Minibinder variants against a Bacillaceae DUF370 domain-containing protein

The starting design was an 89-residue minibinder that met its target, a DUF370 domain-containing protein from Bacillaceae, through two helices and the loop between them. All structures and binding effects described here were computed, and none was measured in the laboratory.

Target sequence: MYIHIGEDHMVRASEIIAIIDKDSAVVPETGKSINLSKGSFKSVVITEKNVYLSPLASSTLKKRSYKGKQDY

Starting binder sequence: SEKYVTMAKVVVNVLPKYFKSMREDGGIPPPGIYYIRLGGMLRLIKMLILVQEEEYKKAKSKKGRKEALYYKNQLIKNYKEFKEIVENQ

Co-folded model of the target and the binder:
């Protein structure tokens, strides 16, 4: 099952290790992350392979991970 | 490897806030950390420790070696604390 985390980018729900609000995260300026935002990002998604900077709120991503498991 | 160094820094910076809240707020995660998959995080931390060991070996400066050692040690501490949480569940 795949979840949209910004732009047209999808990750498998089982790959998601953490969903962190921007204000709770410290992302290194020179680090290697995948920024999916056209402007400021709202959340940080950690998977086994990457750090993603998502334009979607962490609460939205949390709901998508639960909803995708139960419905549709 | 550079993406995993970034990942280690993000993890090391967020987990103390999570642990503090779990200890002080009766097992309730802090606001703003909505999801941590504990088993996945344990596996990730083990891999990130190995990444920092390699960064230590590859470092070309004293500052680079000190930084790699710092993150390795923080990840080991994080692993022990996460393992305690998992085992007490």
């Amino acid at each position: 099952m795949y979840i949209h985390i910004g732009e047209d980018h999808m990750v498998r729900a089982s790959e998601i290790i953490a969903i962190i609000d921007k204000d709770s995260a410290v992302v290194p300026e020179t680090g290697k992350s995948i920024n999916l935002s056209k402007g400021s990002f709202k959340s940080v998604v950690i998977t086994e392979k990457n750090v993603y900077l998502s334009p979607l709120a962490s609460s939205t991503l949390k709901k998508r991970s639960y909803k995708g498991k139960q419905d549709y | 490897s550079e993406k995993y160094v970034t990942m280690a820094k993000v993890v090391v910076n967020v987990l103390p806030k999570y642990f503090k809240s779990m200890r002080e707020d009766g097992g309730i995660p802090p606001p703003g950390i909505y999801y941590i998959r504990l088993g996945g995080m344990l596996r990730l931390i083990k891999m990130l420790i190995l990444v920092q060991e390699e960064e230590y070996k590859k470092a070309k400066s004293k500052k680079g070696r000190k930084e790699a050692l710092y993150y390795k040690n923080q990840l080991i501490k994080n692993y022990k604390e996460f393992k305690e949480i998992v085992e007490n569940q």

The binder's first helix lay along the target loop from Ser24 to Lys32, with binder Met7, Val10 and Val14 against the target's nonpolar Ile46, Val27 and Ile20, respectively. The binder's loop ran beside a target strand, where binder Gly32, Tyr34, Tyr35 and Arg37 made backbone hydrogen bonds along target Ile17 to Asp21. From the second helix, binder Met41 and Leu44 covered target Ile17, and binder Arg43 formed a salt bridge with target Glu48. Each round mutated the best design so far, called the template.

In round 1, N13S was predicted to be helpful. Binder Asn13, in the first helix, had rested against target Val26. Serine kept that contact and added a hydrogen bond to the Val26 backbone, while binder Val14 gained contact with target Ala25. The shorter polar side chain probably let the helix settle against the target loop. This variant became the template.

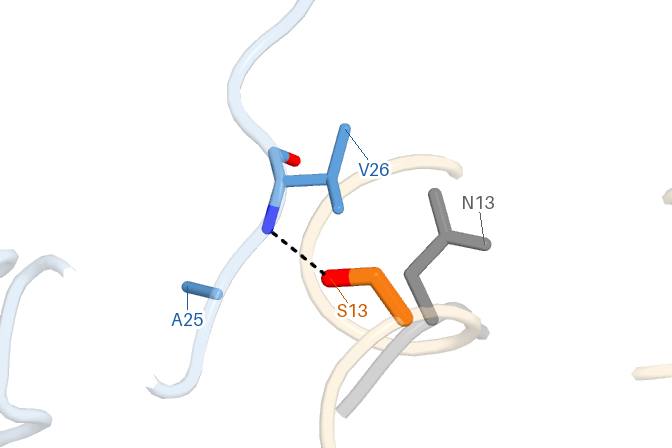
N13S beside target Ala25 and Val26, with the old side chain in gray, the new one in orange and target residues in blue. Here and below, any dashes link polar atoms that lie close in one sampled model; the description keeps to bonds found in a majority of the models.

Round 2 tried K9T+R37K+L44R, which scored below the template and was dropped. Binder Thr9 still touched target Pro28. In the loop, Lys37 kept arginine's hydrogen bond to the backbone of target Ser14 but lost the one to Ile16. Binder Arg44 stayed on target Ile17 and added a salt bridge and a hydrogen bond to target Glu48. Placing a charge beside the nonpolar Ile17 may have cost more than these bonds returned, though the mutations were not tested separately.

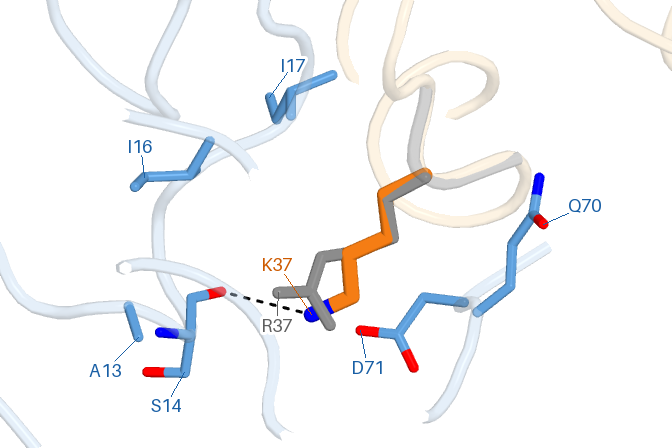
R37K with target Ser14, Ile16 and Ile17 among the surrounding residues.

With D25N+G32Q+Y34D in round 3, predicted affinity rose. All three lay in the binder's loop, where position 25 had no lasting target contact before or after. Gln32 kept glycine's backbone hydrogen bond to target Asp21 and also leaned against that residue. Binder Asp34 gave up tyrosine's backbone bond to target Ile19 and its packing against target Ser58, Ser59 and Lys62, forming a salt bridge with Lys62 instead. Nearby, the backbone of binder Pro31 gained a hydrogen bond to that lysine, and binder Ile33 met target Ile20. Charge pairing and a closer loop fit are both plausible causes. All three mutations were carried forward in the new template.

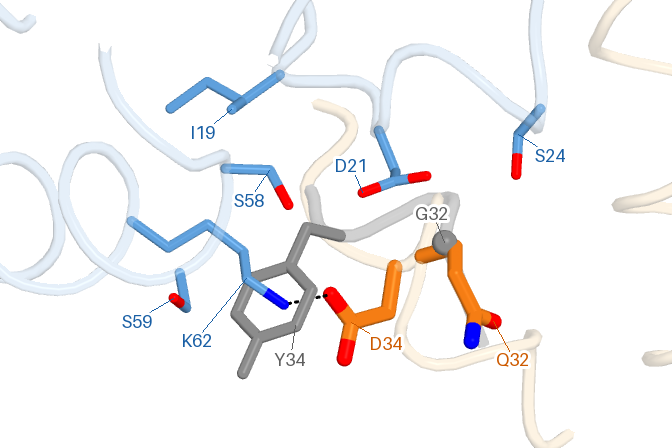
Y34D and G32Q with target Ile19, Asp21, Ser24, Ser58, Ser59 and Lys62.

I36T, in round 4, ranked far lower than the template. Binder Ile36 had only grazed target Ile17 and Ala18, and threonine made no stable contact. Its loop neighbors shifted too: binder Asp34 lost its salt bridge, and binder Tyr35 lost both its backbone bond and its packing with target Ile19. So large an effect from so marginal a contact suggests that isoleucine supported the shape of the binder's own loop.

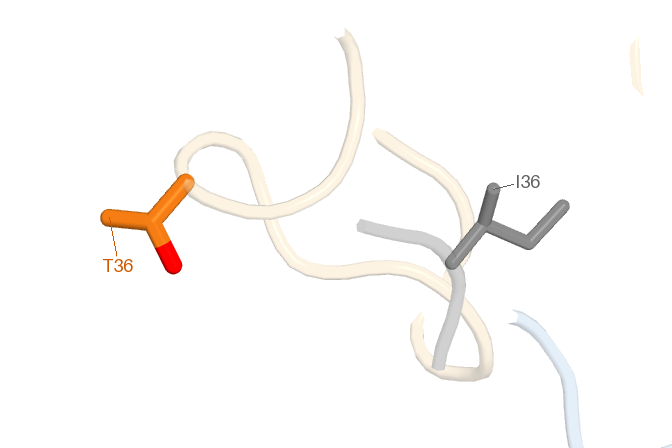
I36T, with the old binder laid onto the new pose and no target residue near enough to draw.

Round 5 made M41S, which was predicted to be harmful. Methionine had reached from the binder's second helix onto target Ile17, whereas serine hardly reached it. Binder Pro31 also lost its bond to target Lys62, and binder Tyr35 left target Lys62 and Tyr66, although other contacts formed. A small polar side chain probably left the hydrophobic Ile17 less well covered. The template kept Met41.

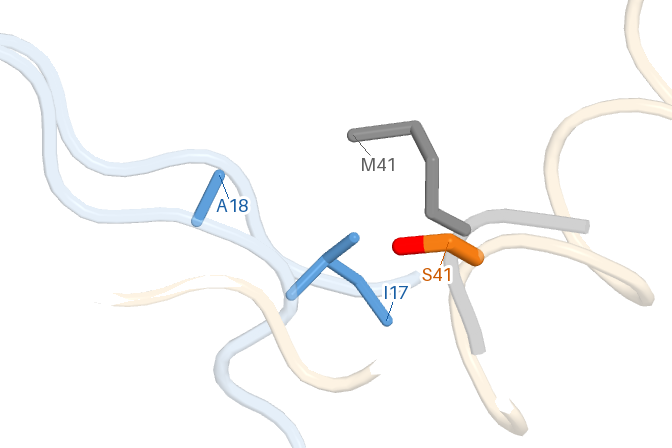
M41S next to target Ile17 and Ala18.

Predicted affinity fell in round 6 with K9M+Q32R+L38H. Binder Met9 and Arg32 reproduced the earlier contacts with target Pro28 and Asp21, and the arginine formed no salt bridge with that aspartate. Binder position 38 had no steady partner either way. The mutated residues' own contacts therefore did not explain the result, though target Lys62 lost its bonds to binder Pro31 and Asp34. The template was unchanged.

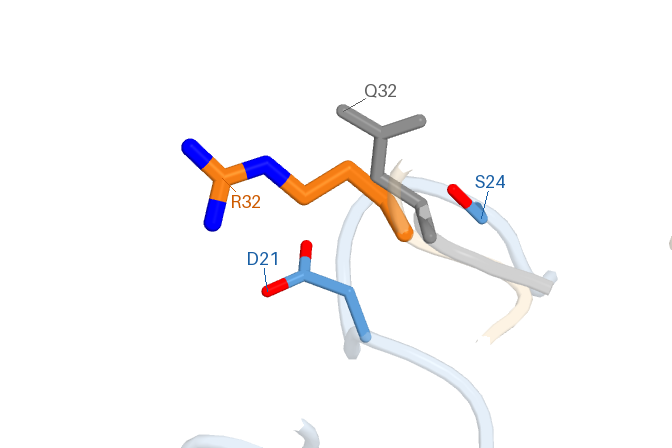
Q32R alongside target Asp21 and Ser24.

Round 7 combined S13A+K17R+L38V and scored far below the template. Binder Ala13 still touched target Val26 but, lacking a hydroxyl, lost the hydrogen bond to its backbone, and binder Val14 parted from target Ala25. Binder Arg17 kept lysine's bond to the backbone of target Ser24 and also bonded to its side chain, while Val38, like leucine, made no lasting contact. Undoing the fit gained in round 1 may have contributed, but the loss could not be assigned to one mutation.

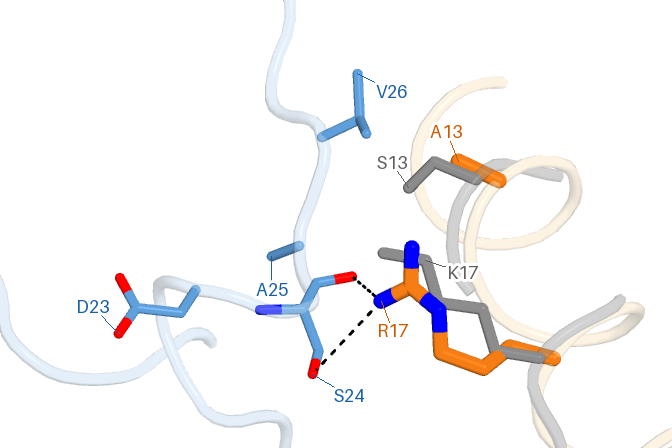
K17R and S13A along target Asp23, Ser24, Ala25 and Val26.

In round 8, V10L ranked lower and was set aside. Binder Val10 had sat against target Val27, and the longer leucine reached target Ala25, Ile46 and Val51 instead. Meanwhile binder Ser13 lost its hydrogen bond to target Val26, and binder Lys3 lost contact with target Lys32. The extra bulk apparently disturbed the seating of the first helix, which the new hydrophobic contacts did not repay.

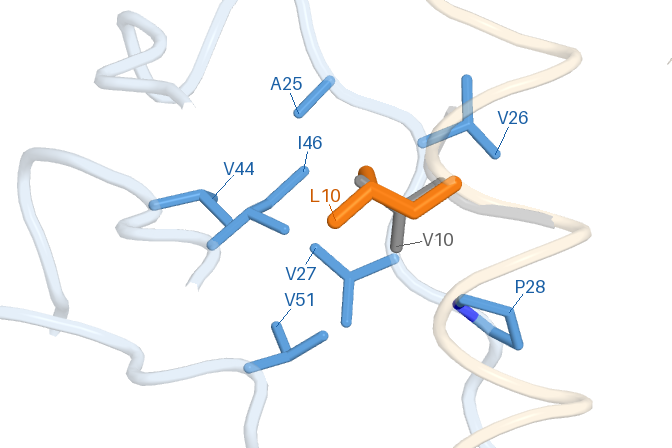
V10L among target Ala25, Val27, Ile46, Val51 and their neighbors.

L44Y, the mutation in round 9, was predicted to be very harmful. Leucine in the binder's second helix had lain against target Ile17. The tyrosine variant could not be placed reliably on the target, so its contacts were unknown. A larger ring with a polar tip may not fit a site that suited a compact aliphatic side chain. Leu44 stayed.

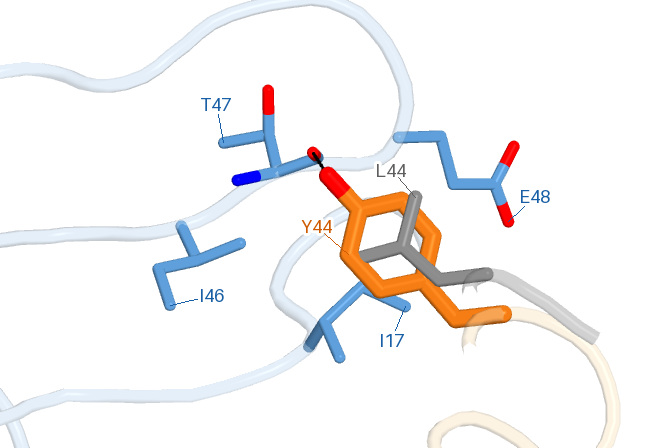
L44Y near target Ile17, Ile46, Thr47 and Glu48.

Round 10 tested R37I, and predicted affinity fell. In the template, binder Arg37 lay against target Ser14 and Ile17 and made a backbone hydrogen bond with Ile17. Isoleucine preserved the backbone bond but lost the packing. A short, branched side chain probably could not follow the target surface as the long, flexible arginine did, despite being more hydrophobic.

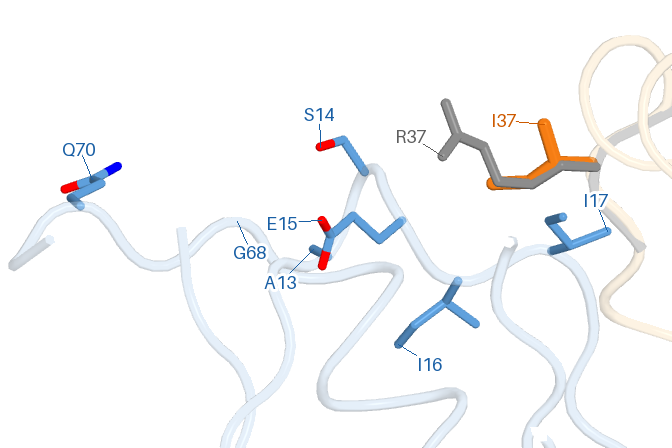
R37I with target Ala13 through Ile17, Gly68 and Gln70.

V10W+S13R+G39K ranked far lower in round 11. Binder Trp10 traded valine's contact with target Val27 for target Pro28, Val44, Val51 and Leu53, plus a hydrogen bond to target Ser33. Binder Arg13 lost serine's hold on target Val26 and only brushed Pro28, while position 39 remained without a steady contact. Binder Lys3 also came away from target Lys32 and Lys49. As in round 8, bulk on this face seemed to displace the first helix, though each mutation's share was unknown.

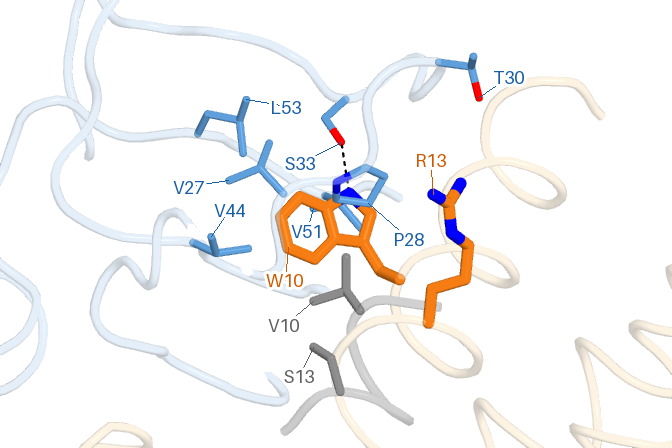
V10W and S13R with target residues including Val27, Pro28, Ser33, Val44, Val51 and Leu53.

Round 12 introduced K3Y+I36M+R37M, which scored far below the template. Binder Tyr3 lost lysine's packing and hydrogen bond with target Lys49 and lay along target Lys32 to Ile34. Binder Met36 was as marginal a contact as isoleucine, and Met37 held target Ile17 but lost Ser14. The bonds from binder Pro31 and Asp34 to target Lys62 also disappeared. Positions 36 and 37 had each been sensitive alone, so either could have contributed, as could position 3.

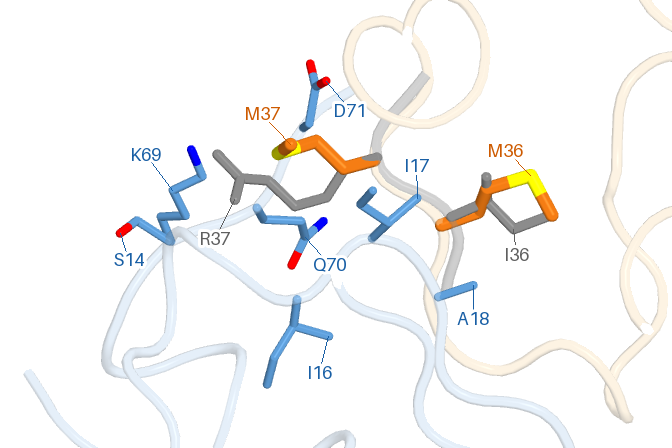
R37M and I36M near target Ser14, Ile16, Ile17, Ala18 and Lys69.

In round 13, Y35V was predicted to be harmless, ranking about level with the template, which was retained. Binder Tyr35 had touched target Ile16, Ile19, Lys62, Ser65 and Tyr66 and made a backbone bond with Ile19. Valine merely skimmed target Ile17 and Ala18. Binder Asp34 lost its salt bridge but took up a backbone bond with Ile19, and binder Ile33 met target Ser24. This rearrangement may have compensated, so that a residue with broad contacts was still replaceable.

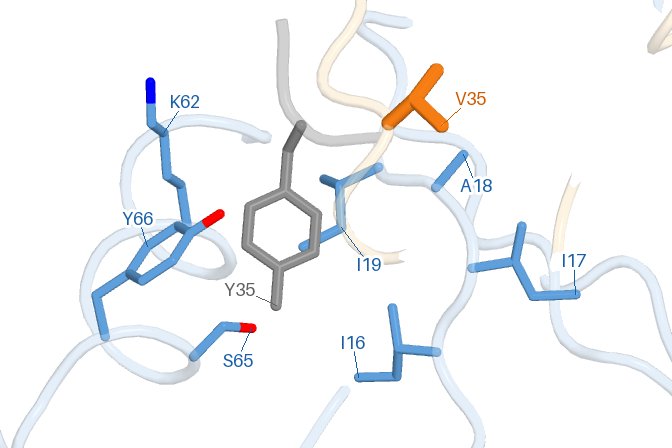
Y35V with target Ile16 through Ile19, Lys62, Ser65 and Tyr66.

With I36A in round 14, predicted affinity fell steeply. Like isoleucine, binder Ala36 made only glancing contact, here with target Ile17 and Lys69. As in round 4, binder Asp34 lost its salt bridge and binder Tyr35 lost its hold on target Ile19. Similar losses had been tolerated in round 13, so they did not explain the drop. More likely the binder's own structure needed the size and shape of isoleucine, which the template kept.

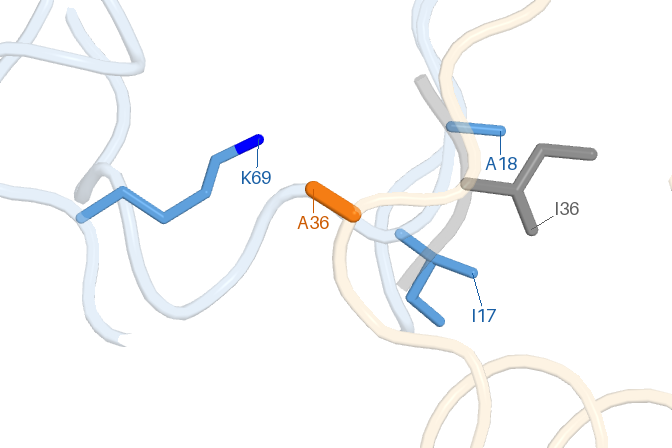
I36A beside target Ile17, Ala18 and Lys69.

Round 15, S13M+Q32T+R37W, was predicted to be strongly harmful. Binder Met13 touched target Val26 without serine's hydrogen bond. Binder Thr32 kept the contacts with target Asp21 and added a hydrogen bond to target Ser24, while binder Trp37 held target Ile17 but lost Ser14. Target Lys62 lost interactions with binder Pro31, Asp34 and Tyr35. The changes at positions 13 and 37 echoed earlier setbacks, but neither was isolated here.

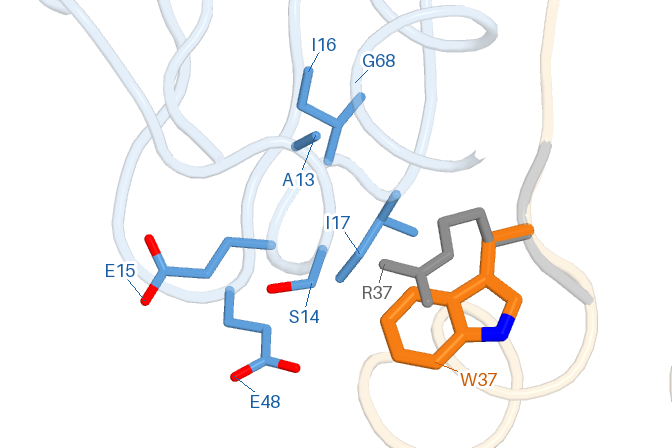
R37W with target Ala13 through Ile17, Glu48 and Gly68.

In round 16, V10M+Q32Y+M41K ranked far lower than the template. Binder Val10, Gln32 and Met41 had contacted target Val27, Asp21 and Ile17, respectively, but the variant gave no trustworthy model of the complex for comparison. A longer residue at position 10 and a charge beside target Ile17 are plausible liabilities, in line with rounds 8 and 5.

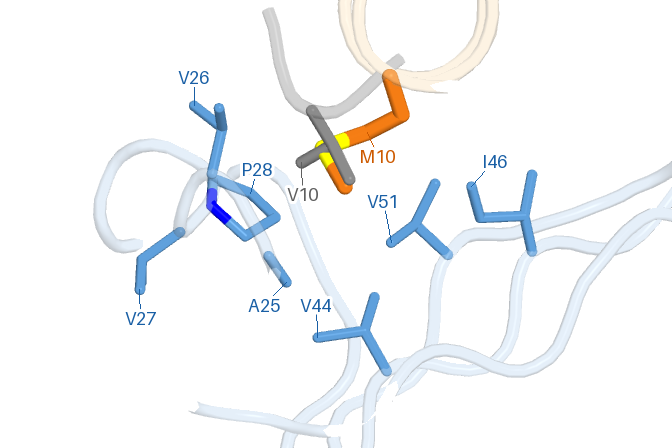
V10M among target Ala25 through Pro28, Val44, Ile46 and Val51.

The best design overall was the template from round 3, carrying N13S+D25N+G32Q+Y34D. It ranked far higher than the start, and its interface was predicted with confidence.

Final binder sequence: SEKYVTMAKVVVSVLPKYFKSMRENGGIPPPQIDYIRLGGMLRLIKMLILVQEEEYKKAKSKKGRKEALYYKNQLIKNYKEFKEIVENQ

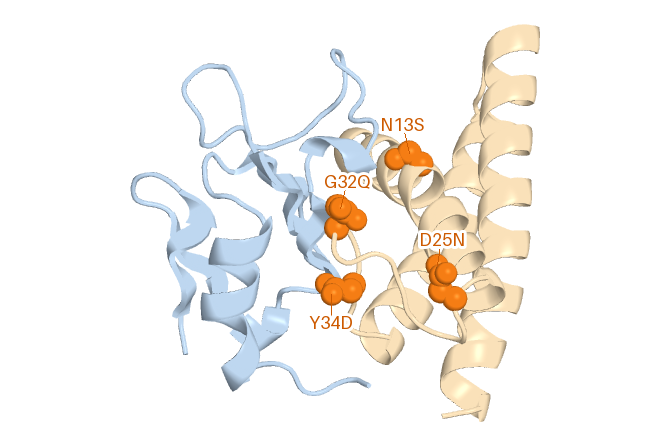
The whole final complex, with the target in pale blue, the binder in pale orange and side chains that differ from the start as orange spheres.

Against this target, the predictions favored a closely seated first helix, with a compact nonpolar Val10 on target Val27 and a small hydrogen-bonding Ser13 at the backbone of target Val26. Binder Lys3, Thr6, Met7 and Lys17 extended that surface, though none was varied alone. In the binder's loop, they favored backbone pairing with the target strand, isoleucine at 36 and a long arginine at 37. Binder Asn25, Gln32 and Asp34 were favored as a set, with the acid facing target Lys62, while position 35 accepted tyrosine or valine. In the second helix, they favored nonpolar Met41 and Leu44 over target Ile17, beside the unvaried salt bridge from binder Arg43 to target Glu48. The binder changes to avoid, on these predictions, were added bulk at 10, replacement of Ile36 or Arg37, a small polar residue at 41 and tyrosine at 44. Losing the hydroxyl at 13 or placing a positive charge at 41 or 44 also looked unfavorable, although that evidence came only from combined mutations.